Fitting a nanobody to an Oxalobacter STAS domain

How do you grip a largely helical surface where greasy side chains sit among serines, a tyrosine and charged groups? Covering the nonpolar parts releases water, but any polar group buried along the way needs a new partner. That is the problem posed by this site on a STAS domain-containing protein from Oxalobacter, and the binder facing it is a nanobody.

Target sequence: MSVSITSLSFSSAKEALKTGLEAIKGGQTAFDLGSITTTDSSSIAVMLAWQRAAKAASTPLQFLNTPDNILSLAALYGVTDLLGLPAPVNAHGEATH

Starting nanobody: QVQLVETGGGLVQAGGSLRLSCAASGNISSIKEMGWFRQAPGKQRELVAAILLFDVPVYADSVKGRFTISRDNTKGSVYLQMNSLKPEDTAVYYCAASLYFRLNGRYDYWGRGTQVTVSS

This is the structural model for those sequences.
Amino acid sequence: MSVSITSLSFSSAKEALKTGLEAIKGGQTAFDLGSITTTDSSSIAVMLAWQRAAKAASTPLQFLNTPDNILSLAALYGVTDLLGLPAPVNAHGEATH
Amino acid sequence: QVQLVETGGGLVQAGGSLRLSCAASGNISSIKEMGWFRQAPGKQRELVAAILLFDVPVYADSVKGRFTISRDNTKGSVYLQMNSLKPEDTAVYYCAASLYFRLNGRYDYWGRGTQVTVSS
Repeated sequence: MSVSITSLSFSSAKEALKTGLEAIKGGQTAFDLGSITTTDSSSIAVMLAWQRAAKAASTPLQFLNTPDNILSLAALYGVTDLLGLPAPVNAHGEATH
Repeated sequence: QVQLVETGGGLVQAGGSLRLSCAASGNISSIKEMGWFRQAPGKQRELVAAILLFDVPVYADSVKGRFTISRDNTKGSVYLQMNSLKPEDTAVYYCAASLYFRLNGRYDYWGRGTQVTVSS
């Protein structure tokens, strides 16, 4: 069962955080990020807060269809594994690990 | 404009602790993110820890469990508590601040740095 996240940048971060935390409390285990078009480091902050809440609730949380910008930011901040994200893929579609 | 000044560096034996402080001055209400970076001789500058939106901390793998970043939102100050220090932690530590939530993690303002030396 998944929830579609449509906006995850600074302007929507507060509402996205609230909505996602409510979904985690309601038992949701997957967030679909495939519709997100704009991202910044706020995206990482919200996703980390969601994973922290999910961990505290002993509930797995999976991110689906994560945009490349978020994968790059997660790698830059060293939080790819913490967020449960796939390793970055190079321009030729090959896994880098 | 923002100016950053690091304090708290010095010489410490392995296993010891240090607390770094970063004081921000100028237009501190505009600061969106703050963090600590370090650079050892001959190496690239690397992220140590940062506080993102909603006071969410991030840490380099090499320091997780040993270092704690914290922030005084009213003073624009950021701190790095460094415990269980290792010789590998020897570096110049820089405070950094950004006025924007970053697409690429680059920071707009940097302090002059403070030397941390960990002896065995």

Residues are numbered sequentially along each chain, not by an antibody scheme. All structures and effects here come from a structural model: plausible predictions, but untested by experiment.

At the start, the nanobody's CDR2 loop lies against a mostly nonpolar stretch of the target that includes F10, L17, I44, A45 and L48. CDR3 meets the target's F10, D40 and S41, while E33 in CDR1 hydrogen-bonds to the target's S41 and Y77. Each design below changes the nanobody and is compared with the parent, the best design up to that point.

What does L53->F do? This CDR2 leucine packs against the target's F10 and S42.

Prediction: The design binds far worse, and the model cannot place it with confidence. With no reliable contacts to inspect, one guess is that a rigid ring does not fit the leucine's space.

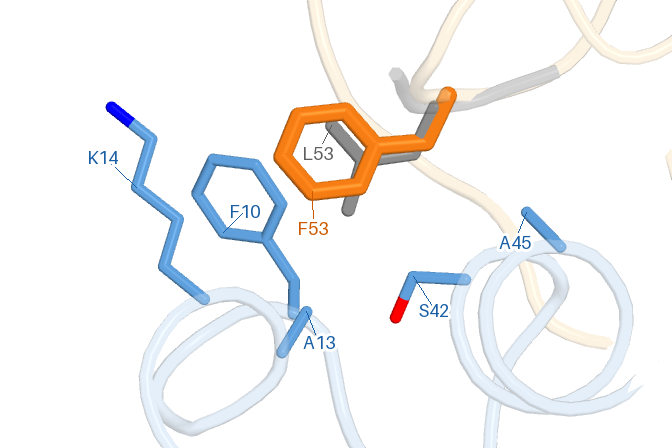
L53->F near target F10 and S42, with the old side chain in gray, the new one in orange and target residues in blue. In every panel, a dashed line is a polar contact in that particular model; some don't hold up in repeat predictions, and the text doesn't count them.

What about L52->F together with L53->V? In CDR2, L52 rests on the target's I44, A45 and Y77, and L53 on F10 and S42.

Prediction: Binding is greatly reduced, again without a trustworthy pose. Enlarging one side chain and shrinking its neighbor may spoil the fit, but this pair cannot tell us which is responsible.

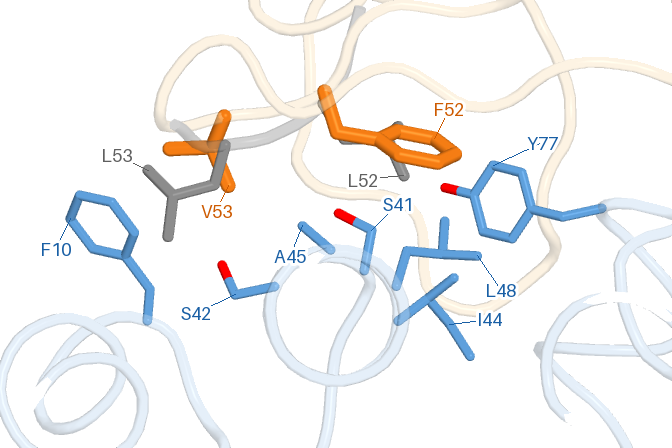
L52->F and L53->V, with target F10, S42, I44, A45 and Y77.

How does N104->D fare? This CDR3 asparagine only grazes the target's L73 and L76.

Prediction: It weakens binding, and the pose is uncertain. The shape is nearly unchanged but a negative charge is added, and such faint original contacts do not explain the loss.

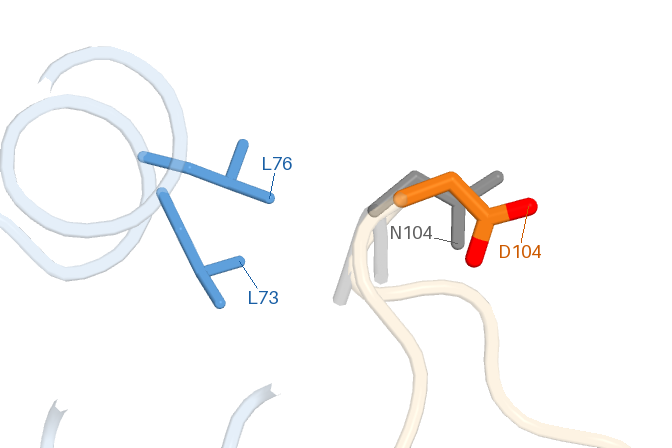
N104->D beside target L73 and L76.

What happens with R102->P? This CDR3 arginine uses its backbone to hydrogen-bond with the target's S41.

Prediction: Binding is improved, and the design becomes the parent. Proline has no amide hydrogen to donate, yet it keeps the backbone-to-backbone bond with S41, so its carbonyl presumably does the work. Its ring may hold the loop in a suitable shape. Elsewhere, the nanobody's framework K64 gains a hydrogen bond to the backbone of target G78.

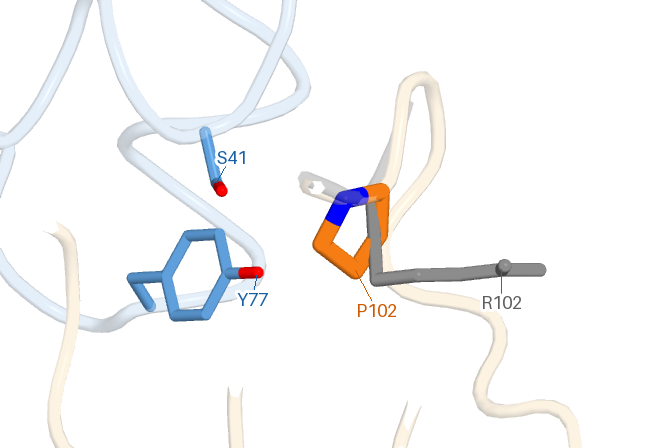
R102->P with target S41 and Y77.

What is the effect of Y107->F? This CDR3 tyrosine makes only glancing contact with the target's Y77.

Prediction: The design binds worse. Phenylalanine brushes Y77 just as lightly, so the contacts give no explanation. The missing hydroxyl may have a role within the nanobody itself.

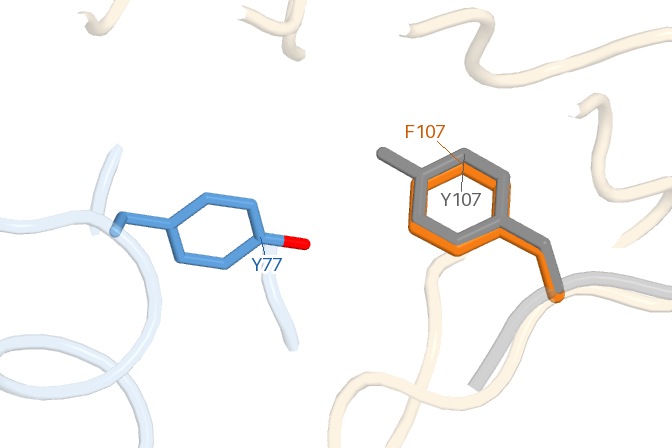
Y107->F near target Y77.

And the reverse swap elsewhere in CDR3, F101->Y? The phenylalanine lies against the target's F10 and D40.

Prediction: The change strengthens binding and is carried forward. Tyrosine keeps those contacts, while the bond from the nanobody's K64 to target G78 disappears. A large ring with a polar tip plausibly suits a spot between an aromatic and an acid, though no new hydrogen bond appears.

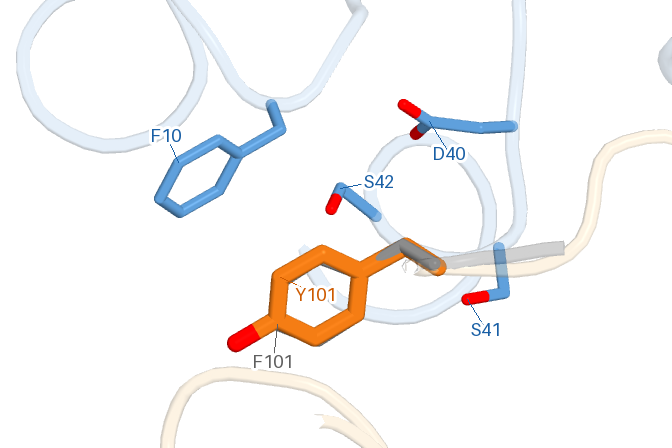
F101->Y among target F10, D40, S41 and S42.

What does Y107->R do? The parent's tyrosine still sits at the fringe of the interface, just reaching the target's Y77.

Prediction: Binding is sharply reduced, although arginine has the same marginal contact. Since phenylalanine also falls short, the whole tyrosine side chain may help support CDR3.

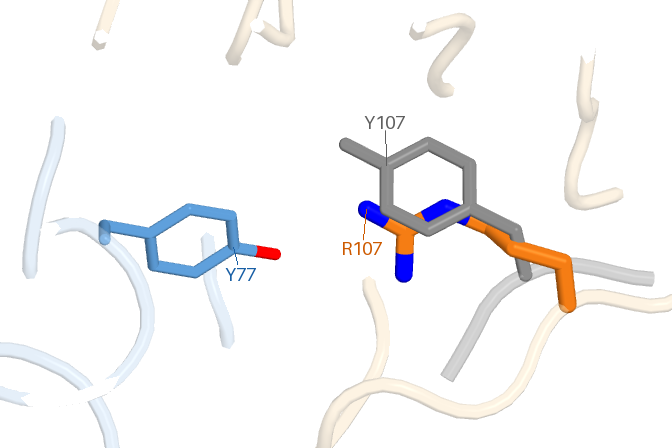
Y107->R near target Y77.

How about Y101->H? This CDR3 tyrosine packs on the target's F10 and D40.

Prediction: The design binds much worse. Histidine reaches the same residues, the nanobody's K64 regains its bond to target G78, and its L103 settles against target D40. The contacts do not account for the drop, but a smaller, more polar ring may cover F10 less well.

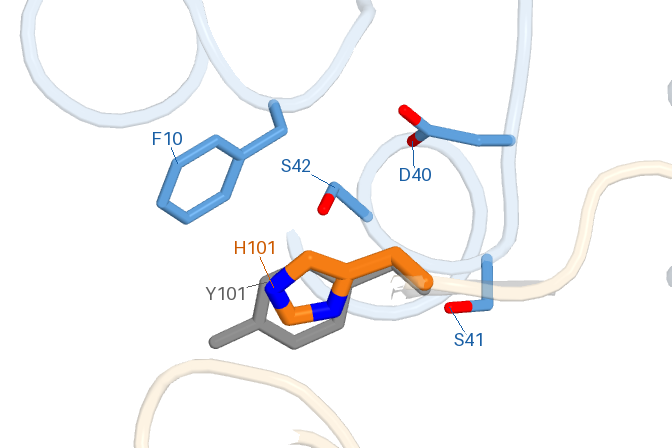
Y101->H among target F10, D40, S41 and S42.

What does L53->V do by itself? The leucine's partners on the target are F10 and S42.

Prediction: It is very damaging to binding. Valine still meets both, and the nanobody's K64 and L103 again pick up contacts with target G78 and D40. Being shorter and branched next to the backbone, valine probably fills the space poorly. Touching the same residues need not mean fitting them equally well.

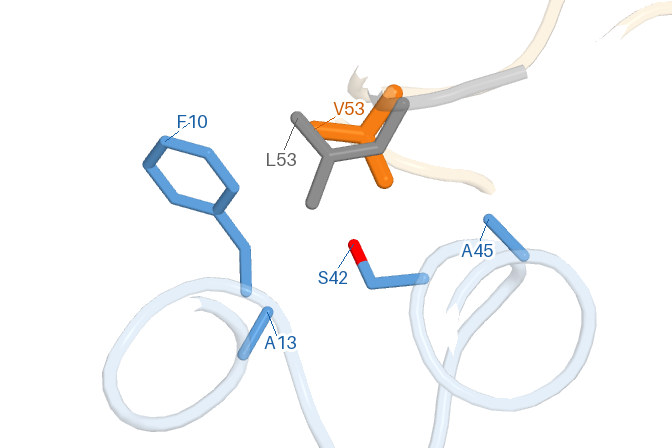
L53->V with target F10, A13, S42 and A45.

What comes of L103->E? In the current parent, this CDR3 leucine only skims the target's T39, D40 and L73.

Prediction: The design binds better and takes over as parent. Glutamate packs against D40, and the bond from the nanobody's K64 to target G78 returns. Two acids side by side would normally repel, so the contacts do not readily explain the gain. Perhaps the carboxylate faces water at a position where leucine is poorly buried.

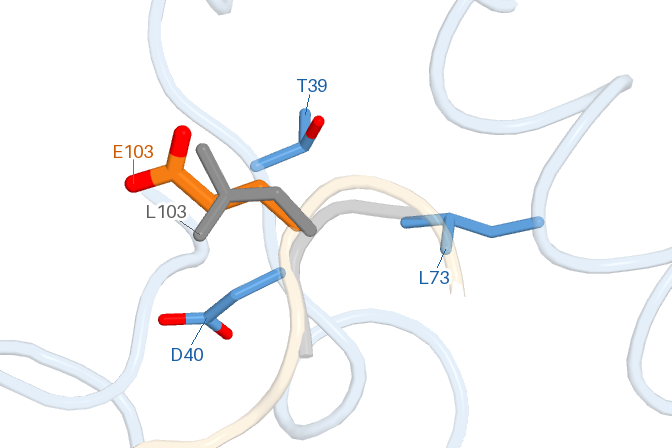
L103->E with target T39, D40 and L73.

What happens with F54->V? This CDR2 ring lies across the target's A13, K14 and L17.

Prediction: Binding weakens substantially. Valine makes no lasting contact with the target. It is probably too short to reach the nonpolar surface offered by the alanine, the leucine and the lysine's hydrocarbon stem.

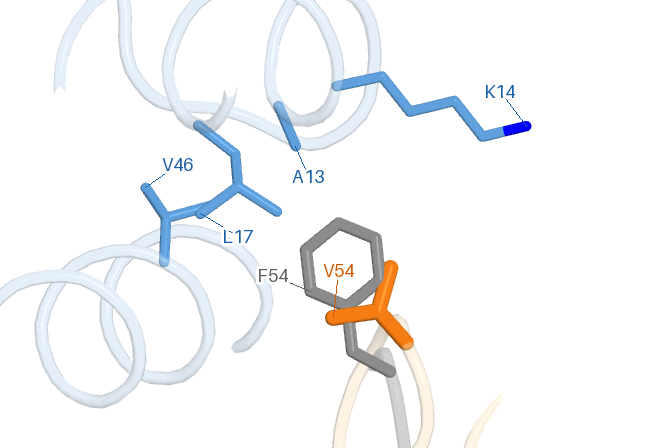
F54->V with target A13, K14, L17 and V46.

How does A50->W fare? This small CDR2 residue sits against the target's Y77.

Prediction: The design binds far worse. Tryptophan also packs on Y77, but the nanobody's E33 loses its hydrogen bond to that tyrosine, and its F54 loses contact with target K14. The bulky ring seems to push the surrounding interface out of place.

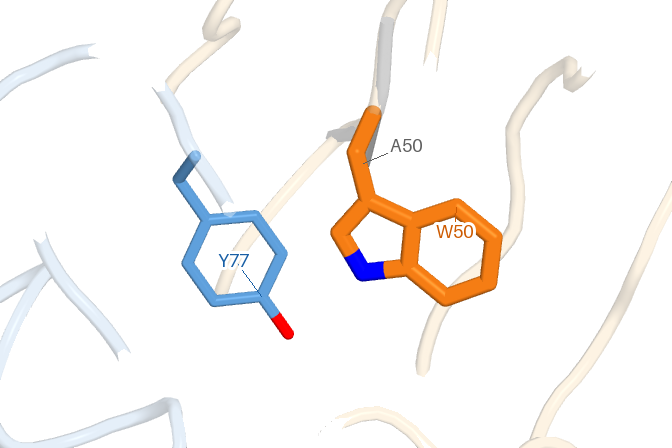
A50->W against target Y77.

What about L52->P? The CDR2 leucine contacts the target's I44, A45 and Y77.

Prediction: The change is highly damaging to binding, and no dependable pose emerges. Proline removes much of the leucine's reach and restricts the backbone, either of which could disrupt CDR2.

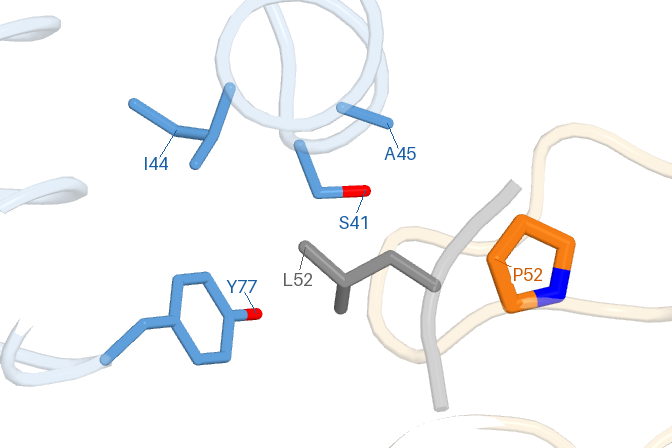
L52->P with target S41, I44, A45 and Y77.

What is the effect of L53->T? Here the parent's leucine bridges the target's F10 and S42.

Prediction: Binding falls steeply. Threonine keeps S42 but loses F10. With phenylalanine and valine also faring badly, the position appears to need leucine's particular length and shape as well as its greasiness.

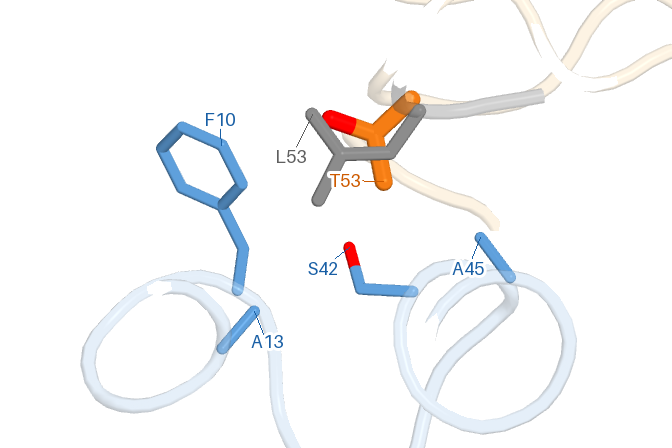
L53->T with target F10, A13, S42 and A45.

What do V56->I and N104->D do together? V56 in CDR2 packs on the target's A45 and L48, while N104 in CDR3 lightly brushes L73 and L76.

Prediction: The pair is advantageous for binding, and both changes pass into the new parent. Isoleucine keeps valine's contacts and extends to target A49, while aspartate stays at the margin. The extra nonpolar packing is a tempting explanation, especially as N104->D alone lost ground. But that was in an earlier parent, and V56->I is not tested alone, so the credit stays with the pair.

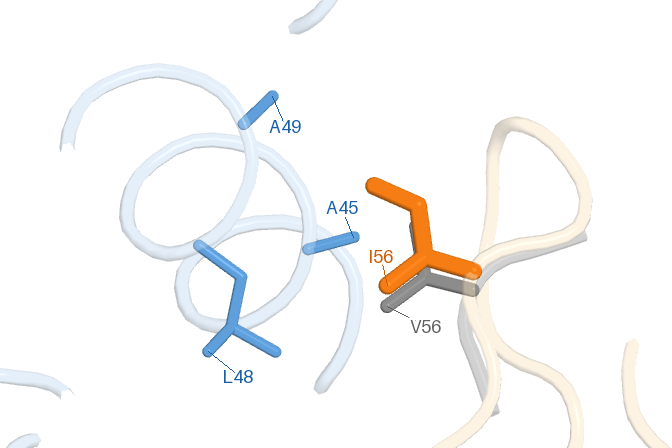
V56->I with target A45, L48 and A49.

How about Y101->L? The CDR3 tyrosine sits on the target's F10 and D40.

Prediction: The design binds much worse, even though leucine keeps those contacts and adds target S42. Taken with histidine, this suggests that a broad six-membered ring matters more than nonpolar character or aromaticity alone.

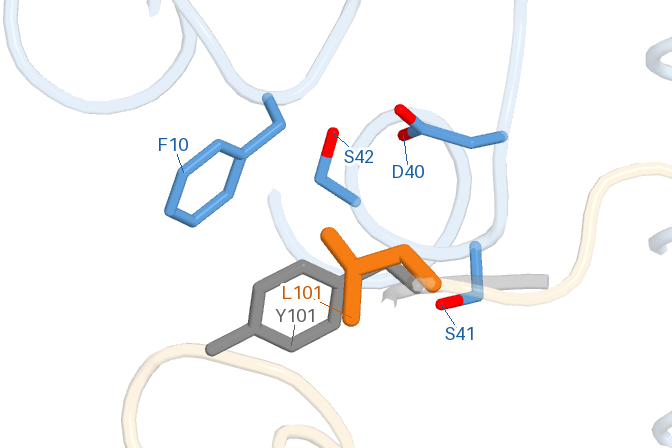
Y101->L among target F10, D40, S41 and S42.

What happens with Y59->D plus Y101->Q? Y59 in CDR2 just reaches the target's Y77 and G78, and Y101 in CDR3 packs on F10 and D40.

Prediction: Binding is reduced. Both new residues keep the old contacts, but the nanobody's L53 no longer packs on target S42. Losing the ring at 101 may contribute, though the effects cannot be separated, and the contacts do not show why this drop is milder than with histidine or leucine.

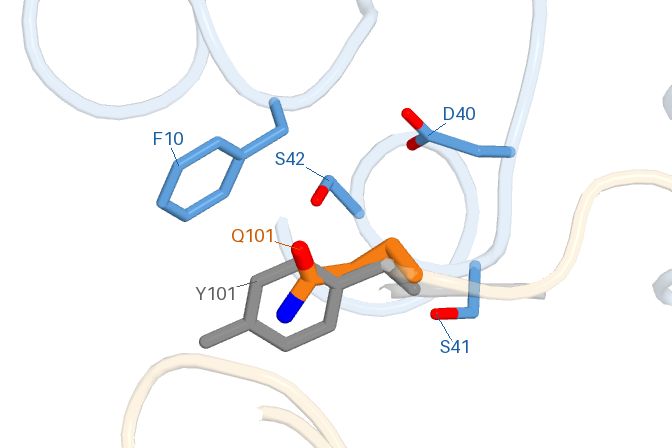
Y101->Q among target F10, D40, S41 and S42.

The best design overall carries V56->I, F101->Y, R102->P, L103->E and N104->D. It is predicted to bind far better than the starting nanobody, and its interface is modelled with confidence.

Final nanobody: QVQLVETGGGLVQAGGSLRLSCAASGNISSIKEMGWFRQAPGKQRELVAAILLFDIPVYADSVKGRFTISRDNTKGSVYLQMNSLKPEDTAVYYCAASLYYPEDGRYDYWGRGTQVTVSS

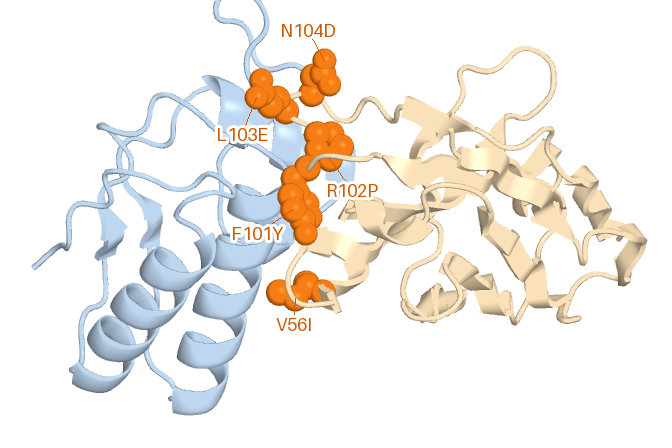
The final complex, with the target in pale blue, the nanobody in pale orange and side chains that differ from the start as orange spheres.

So what does this target want? The predictions favor a closely fitted nonpolar CDR2: leucine at 52 against the target's I44, A45 and Y77, leucine at 53 against F10 and S42, and a large ring at 54 across A13, K14 and L17. Isoleucine at 56 covers the target's A45, L48 and A49, and is favored in combination with aspartate at 104.

The target's Y77 is surrounded by the nanobody's L47, A50, L52 and V58, and the predictions favor keeping position 50 small. The nanobody's E33 hydrogen-bonds to both Y77 and S41 of the target, though its importance is not tested directly. The bond from its K64 to target G78 appears in winning and losing designs alike, so it is a poor guide.

In CDR3, the predictions favor tyrosine at 101 against the target's F10 and D40, proline at 102 with its backbone bond to S41, glutamate at 103, and the original tyrosine at 107 despite its slight contact. They argue against resizing L53, proline at 52, bulk at 50, and giving up the rings at 54 and 101. Above all, they favor side chains of the right shape over ones that merely touch more of the target.